A tyrosine near the end of the chain marks this site on a broad-specificity NMP kinase from Bacillaceae. It follows a proline in a short helical stretch, with the arginine and leucine that close the sequence on one side and a second helix nearby. The binder was a helical miniprotein of 78 residues.

Target sequence: MNQIYIFSGPCGVGKSTITKMLAENMEKVVLVHGDDIHSMFIGRDQPSWDEQLSIVWQNTLSITRNFLDHGLNIVLDYVVEDELEWFCRELSGYDIELYYVVLRADEDVLVQRLQERGDVDLIDRSLILLRQLQNDPANRPYLYDTTNKSPKEILLELQNRFHEFRL

Starting binder: SEEEMAELIAEIKEYIDELTYEELLEYYEEEGIELSDYALSLFELAENGELDKEEEAMMRLLRRRAYNYMVWEAREAQ

The predicted pose of the binder on its target:
Amino acid sequence: MNQIYIFSGPCGVGKSTITKMLAENMEKVVLVHGDDIHSMFIGRDQPSWDEQLSIVWQNTLSITRNFLDHGLNIVLDYVVEDELEWFCRELSGYDIELYYVVLRADEDVLVQRLQERGDVDLIDRSLILLRQLQNDPANRPYLYDTTNKSPKEILLELQNRFHEFRL
Amino acid sequence: SEEEMAELIAEIKEYIDELTYEELLEYYEEEGIELSDYALSLFELAENGELDKEEEAMMRLLRRRAYNYMVWEAREAQ
């Protein structure tokens, strides 16, 4: 039985760091960053933003199916808004364990982390997304607070608690 | 206590596993958890006894989400 770990959360919350650390401790796993797929849109006359998001999710699904067909586990690092139910439905024919973690941090910590990265222009969007994700009742059981924790502390705790995040 | 929480979680699992689809829908409504049009259509199909294998898998997902929500509520009450 293969495993898929889905990590959502606003930019600056630590998704890429935590997912890389998790994947490094796993066997037969691939790490998929949705942003890597989205960054493939280069040049003029791109599809609309909404169409790009749809294309990225369709490709993420296709990549996920192909990796599963080869017996690989997946760690997915990408913001999940309304796509989770669709993604799970499209994978319902597979015998897999799905885990969903929504990383959050207090707003002042998130702002500080983005400032330290030089990503000041992302602050407003990150805070809007944070509020959207953490206030959605469907996400409440899957929220994980990173506010006063190092990436190592986060991973150690999550590795003992993944059963609480199972879809 | 951790042992008391584990016993409560086991009781929650047993309770959720025994819910009919109608009772599961009632739980979602009582908790105010919004359901998509697709999820609502699954409950309608279940009333007719006509779920296919994909639809049954999605109903198991909906049951597990209810379980996770109830466990979360139990931990918040500590």

All structures and outcomes described here were computed, and none has been confirmed by experiment.

The starting design met the target mainly through its fourth helix. Binder residues Asn68, Tyr69 and Trp72 covered the target's Arg140, Pro141 and Tyr142, while the binder's Ser36, Tyr38, Met58 and Leu61 faced the target helix bearing Glu85, Cys88 and Arg89. Each round altered the best design so far and was compared with it.

## Round 1: Tyr38 and Arg75

Changing the binder's Tyr38 to Ile and Arg75 to Asn gave a design that ranked worse. Tyr38, in the third helix, had rested against the target's Arg89, and Arg75, in the fourth, had formed a salt bridge with the target's Glu164. The pair removed an aromatic face and a positive charge together, so neither could be blamed alone. The model could not place the variant reliably.

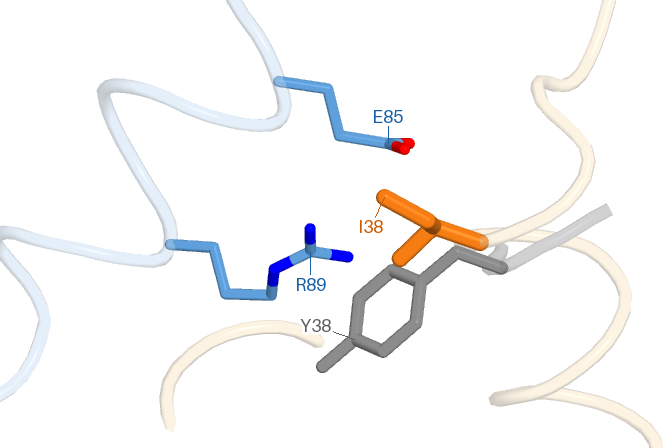
Tyr38 to Ile, laid onto the earlier pose near target Glu85 and Arg89, with the old side chain in gray, the new one in orange and target residues in blue. These views use one predicted model apiece and draw its polar contacts as dashes; the text counts only contacts that most of the models share.

## Round 2: Arg64

With the binder's Arg64 changed to Lys, the modelled interaction got weaker. The arginine had lain along the target's Arg166 and Leu167 and hydrogen-bonded to the Leu167 backbone, despite sharing a charge with Arg166. Lysine keeps that charge but has less reach and fewer hydrogen-bond donors. This may have mattered in the starting design, though the variant's placement was too uncertain to tell.

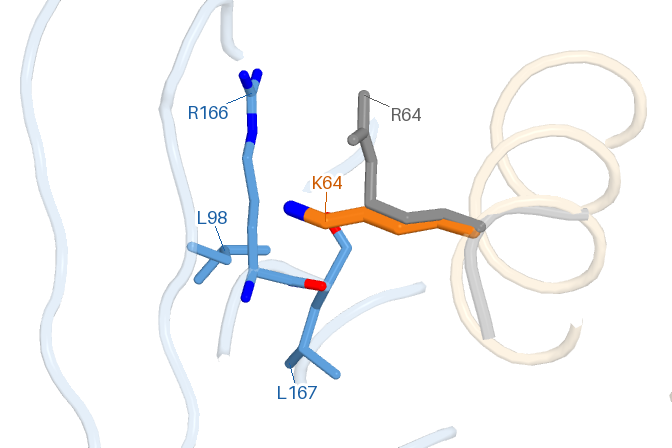
Arg64 to Lys, laid onto the earlier pose, with target Leu98, Arg166 and Leu167.

## Round 3: Arg75

The change of the binder's Arg75 to Leu was predicted to be harmful. Leucine cannot form a salt bridge with the target's Glu164, and no dependable binding arrangement emerged. The starting design may have relied on that charge pair to steady the end of its fourth helix.

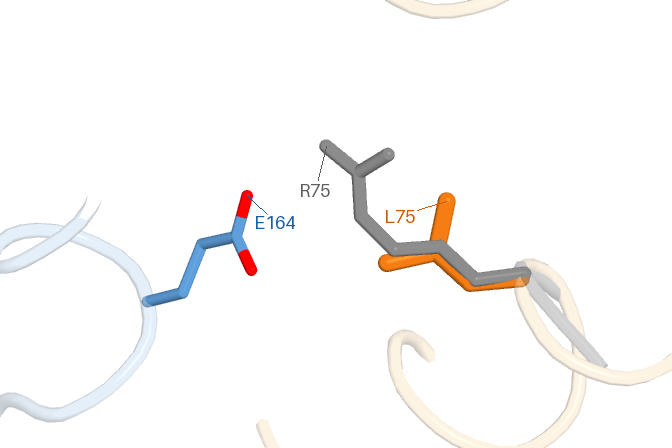
Arg75 to Leu, laid onto the earlier pose, with target Glu164.

## Round 4: Lys53

Changing the binder's Lys53 to Glu left the ranking about the same. Although the position belonged to the fourth helix, neither side chain made lasting contact with the target, which probably explains why a reversed charge was tolerated. The change was not kept.

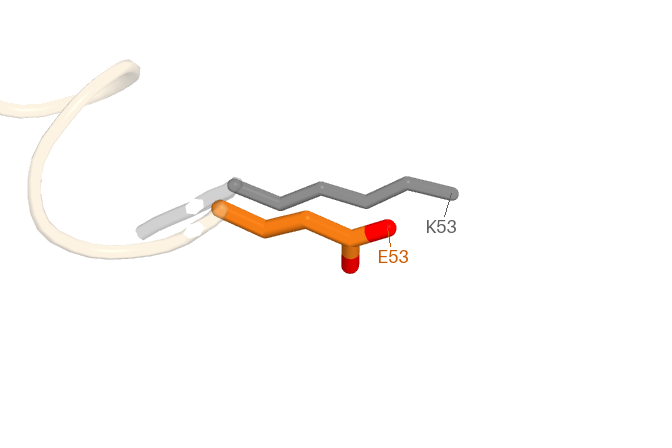
Lys53 to Glu, with no target residue close enough to be drawn.

## Round 5: Met58

Once Met58 was changed to Arg, the binder was less likely to bind, by the model. The methionine had leaned on the target's Arg89, whose hydrocarbon stem suits a flexible nonpolar partner. A second arginine there would plausibly be repelled, but the modelled complex was too uncertain to confirm it.

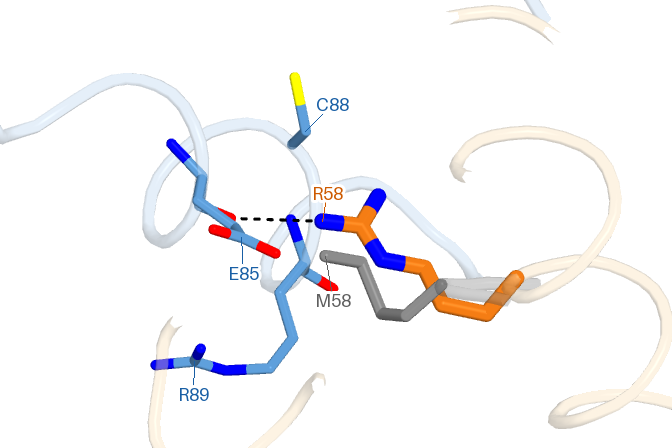
Met58 to Arg, with target Glu85, Cys88 and Arg89.

## Round 6: Met58

The binder's Met58 to Tyr ranked worse as well, and the model found no convincing way to seat it. Tyrosine adds no charge, so repulsion by the target's Arg89 could not account for both results. Taken together, they suggested a space better suited to methionine's slim, pliable chain than to a larger group with a polar tip.

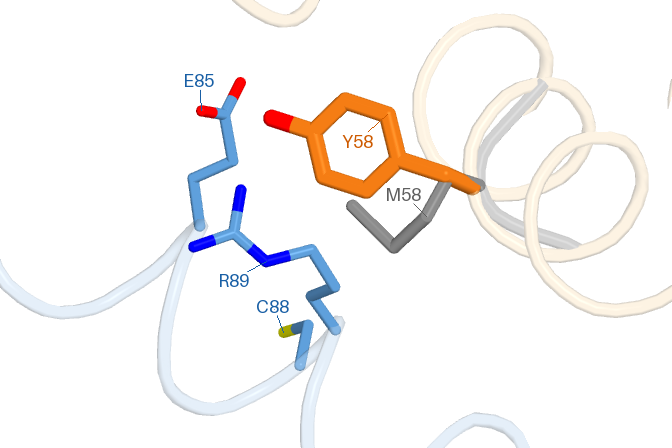
Met58 to Tyr, laid onto the earlier pose, with target Glu85, Cys88 and Arg89.

## Round 7: Arg64

Changing the binder's Arg64 to Gln was predicted to be harmless, though no improvement. Glutamine removes the like charge beside the target's Arg166 and can still donate hydrogen bonds, so gains and losses may have cancelled. Its contacts could not be established with confidence, and the starting design remained the best design so far.

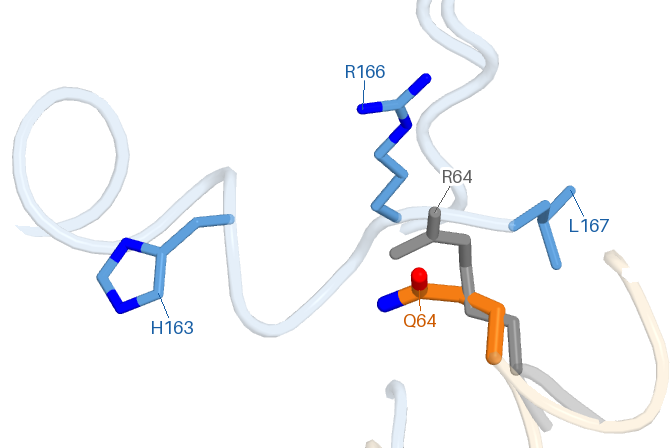
Arg64 to Gln, with target His163, Arg166 and Leu167.

## Round 8: Asn68

The modelled interaction weakened when the binder's Asn68 was changed to Ile. Asparagine had sat against the target's Pro141 and Tyr142, with hydrogen bonds to Tyr142 and to the backbone of Arg166. Isoleucine's branched hydrocarbon can make no such bonds, a likely reason why the variant had no well-defined place on the target.

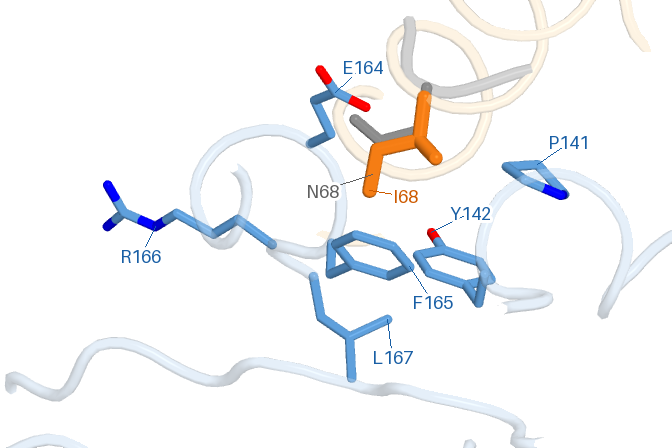
Asn68 to Ile, laid onto the earlier pose, with target Pro141, Tyr142 and Glu164 through Leu167.

## Round 9: Asn68

With the binder's Asn68 changed to Asp, the design ranked far better and became the best design so far. Aspartate, almost identical in shape, stayed against the target's Pro141 and Tyr142 and kept the hydrogen bond to Tyr142, while giving up the one to the Arg166 backbone. Elsewhere, binder Met58 gained contact with target Glu85, and binder Arg64 lost its bond to the Leu167 backbone.

These shifts alone hardly explained so large a gain. A carboxylate is a strong acceptor for a tyrosine hydroxyl, however, and its negative charge may have suited a neighbourhood containing the target's Arg140 and Arg166.

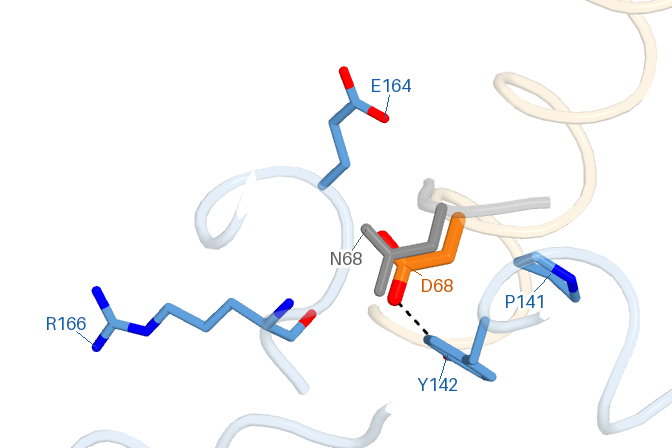
Asn68 to Asp, with target Pro141, Tyr142, Glu164 and Arg166.

## Round 10: Arg65

The binder's Arg65 to Met was predicted to be helpful, and it was carried forward alongside Asp68. The arginine had donated a hydrogen bond to the backbone of the target's Ala138, whereas methionine only brushed Ala138, Tyr142 and Leu167. An uncharged chain may have been easier to accommodate among these largely nonpolar groups. The salt bridge from binder Arg75 to target Glu164 also disappeared, so this design evidently did not depend on it.

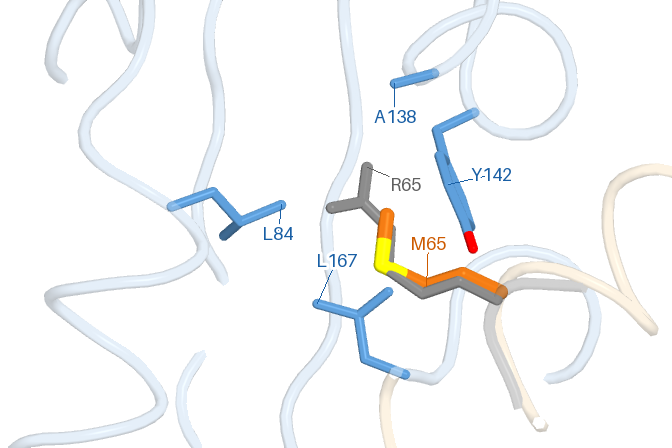
Arg65 to Met, with target Leu84, Ala138, Tyr142 and Leu167.

## Round 11: Glu73

Changing Glu73 to Lys made the binder far less likely to bind, by the model. Neither residue had a steady partner on the target, yet the binder's Tyr69, a helical turn away, lost its hydrogen bond to the target's Arg140. The effect was apparently indirect. The added positive charge may have been unwelcome on a helix that approached Arg140, or Glu73 may have helped to position Tyr69.

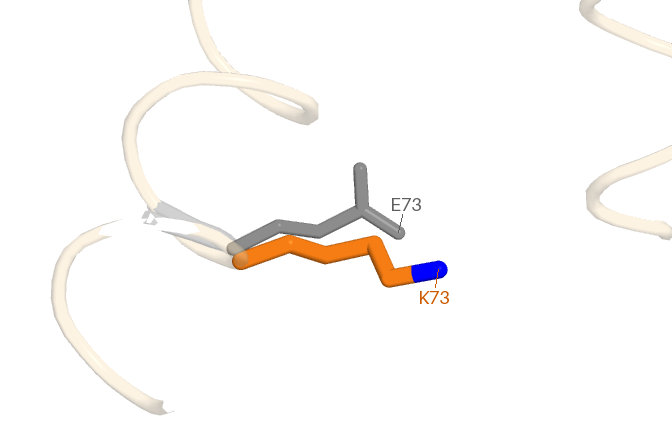
Glu73 to Lys, with no target residue close enough to be drawn.

## Round 12: Glu11 and Arg64

The binder's Glu11 to Ala and Arg64 to Lys together strengthened the modelled interaction, and both were kept. Position 11, in the first helix, stayed clear of the target. Lys64 did what the arginine had been doing in this design, hydrogen-bonding to the backbone of the target's Arg166 and lying against Leu167, so the contacts offered no explanation. The same lysine had ranked worse in round 2, before Asp68 and Met65 were present.

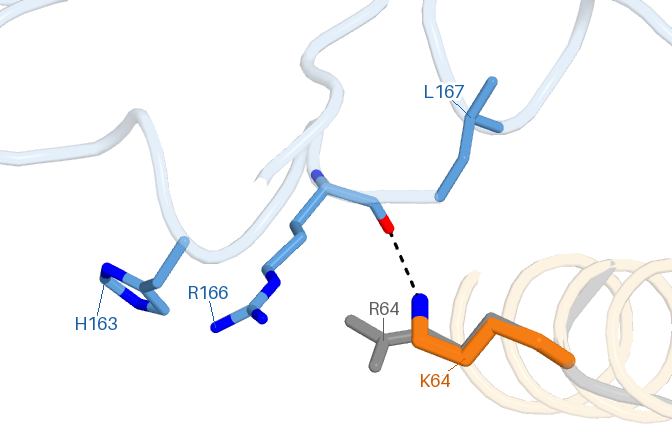
Arg64 to Lys, with target His163, Arg166 and Leu167.

## Round 13: Lys64

Returning the binder's Lys64 to Arg, with Ala11 retained, ranked worse. The backbone hydrogen bond and the contact with target Leu167 survived, but arginine brought its positive charge close to that of the target's Arg166. This isolated lysine as the preferred residue of the two in this setting, perhaps because it made the same contacts with less repulsion. Given round 2, the preference seemed to depend on the surrounding residues.

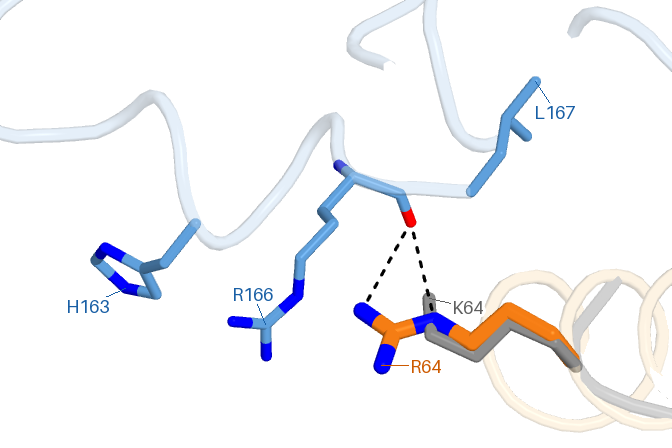
Lys64 to Arg, with target His163, Arg166 and Leu167.

## Round 14: Lys64 and Met65

Changing the binder's Lys64 to Glu and Met65 to Glu was predicted to be very harmful, and the complex became poorly defined. Glutamate cannot replace lysine as a donor to the backbone of target Arg166. At position 65, it put a charge where methionine had grazed the target's Leu84, Ala138, Tyr142 and Leu167. Both acids also lay near the binder's own Asp68, and any of these features could have contributed.

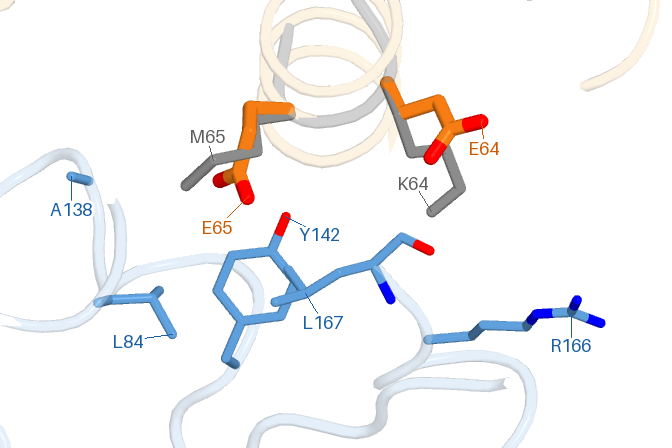
Met65 to Glu and Lys64 to Glu, laid onto the earlier pose, with target Leu84, Ala138, Tyr142, Arg166 and Leu167.

## Round 15: Ala11

The binder's Ala11 to Glu made no appreciable difference to the ranking. Neither residue engaged the target, and together with round 13 this pointed to Lys64 as the source of the gain in round 12. Ala11 stayed in the best design so far.

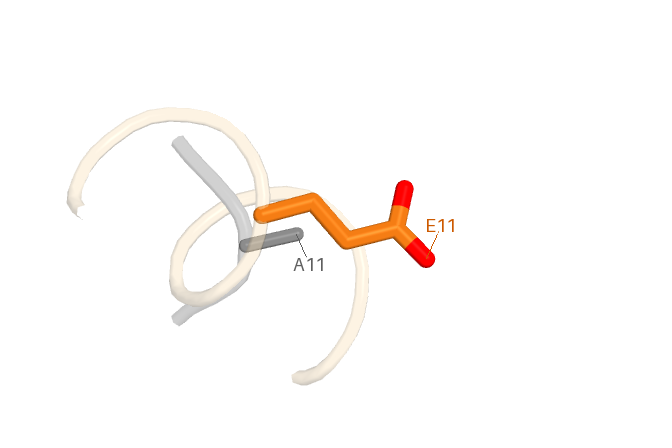
Ala11 to Glu, with no target residue close enough to be drawn.

## Round 16: Asp68 and Tyr69

With the binder's Asp68 changed to Ser and Tyr69 to Phe, the modelled interaction got much weaker. Asp68 had hydrogen-bonded to the target's Tyr142, while Tyr69 had covered Pro137, Arg140 and Pro141 and hydrogen-bonded to Arg140. The binder now sat differently, with Ser68 skimming target Asn135, Asp136 and Pro137, and Phe69 resting on Asn135. Losing the carboxylate and the phenolic hydroxyl together may have removed what held the helix in register, though their shares could not be separated.

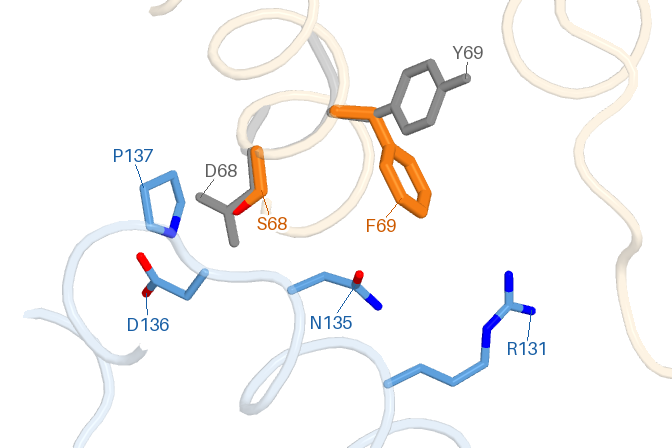
Tyr69 to Phe and Asp68 to Ser, with the old binder laid onto the new pose near target Arg131, Asn135, Asp136 and Pro137.

## Round 17: Ala57 and Asp68

The binder's Ala57 to His, combined with Asp68 to Val, ranked far worse and gave no trustworthy placement. Ala57 had made only glancing contact with the target's Ser92, where a ring might have been crowded. Valine, like isoleucine in round 8, offered the target's Tyr142 no hydrogen bond. The result fitted a need for an acceptor at position 68, although histidine may have added to the loss.

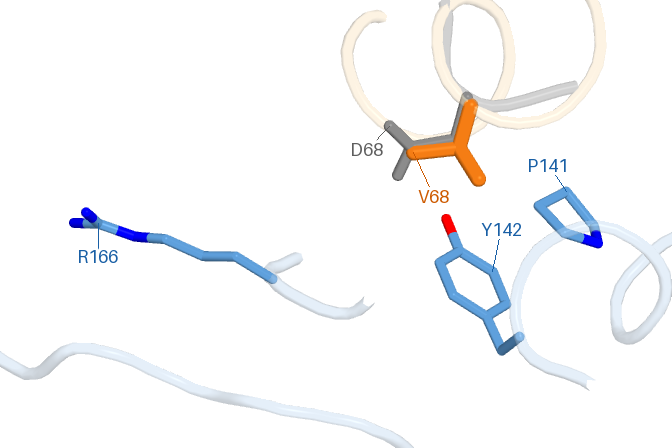
Asp68 to Val, laid onto the earlier pose, with target Pro141, Tyr142 and Arg166.

## Round 18: Glu54 and Lys64

Changing Glu54 to His and Lys64 to Ile left the binder much less likely to bind, by the model. Glu54 had lain against the target's Arg89, a natural neighbour for an acid. Isoleucine at position 64 could not reproduce lysine's hydrogen bond to the backbone of target Arg166. With the variant's position unresolved, the loss could not be assigned to either change.

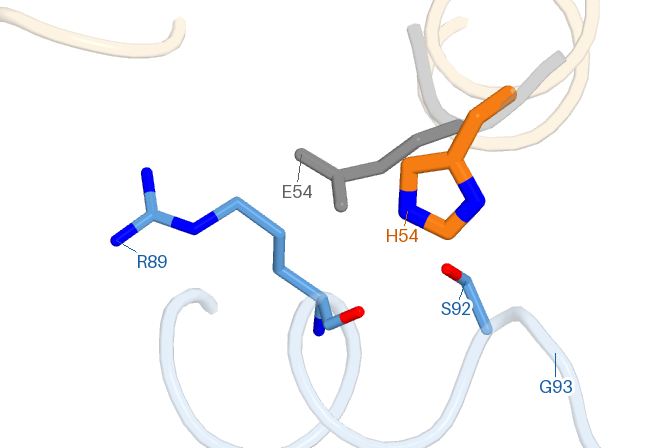
Glu54 to His, laid onto the earlier pose, with target Arg89, Ser92 and Gly93.

## What the target wants from a binder

The best design overall came from round 12 and carried Glu11 to Ala, Arg64 to Lys, Arg65 to Met and Asn68 to Asp. It ranked far better than the start, and its interface was predicted with confidence.

Final binder: SEEEMAELIAAIKEYIDELTYEELLEYYEEEGIELSDYALSLFELAENGELDKEEEAMMRLLRKMAYDYMVWEAREAQ

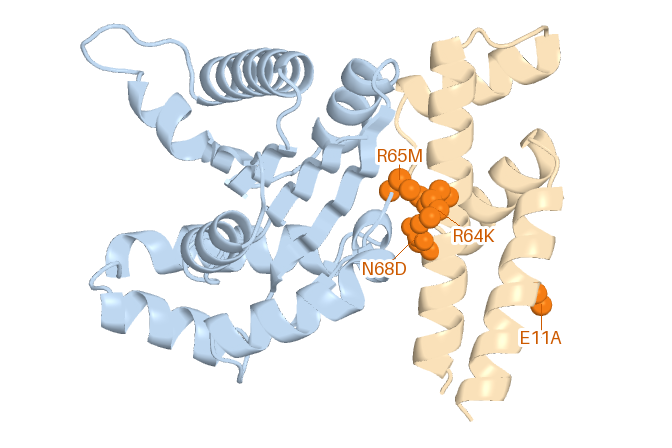
The whole final complex, with the target in pale blue, the binder in pale orange and the side chains that differ from the start as orange spheres.

The predictions favored, above all, a compact acid at binder position 68 to accept a hydrogen bond from the target's Tyr142. Beside it, the aromatic rings of binder Tyr69 and Trp72 covered target Arg140 and Pro141, with Tyr69 also hydrogen-bonding to Arg140. Methionine was preferred to arginine at binder position 65. With these residues in place, lysine was preferred to arginine at position 64, donating to the backbone of target Arg166 and lying along Leu167.

On the other side of the site, the model favored flexible Met58 on the binder against the target's Glu85, Cys88 and Arg89. Binder residues Ser36, Tyr38, Glu54 and Leu61 completed that patch, and Ile33 met target Ala138, though none of these was tested alone.

The predictions argued against a branched hydrocarbon at binder position 68, arginine or tyrosine at 58, paired acids at 64 and 65, and lysine at 73, even though that position had no steady contact with the target. Positions 11 and 53 tolerated the changes tried.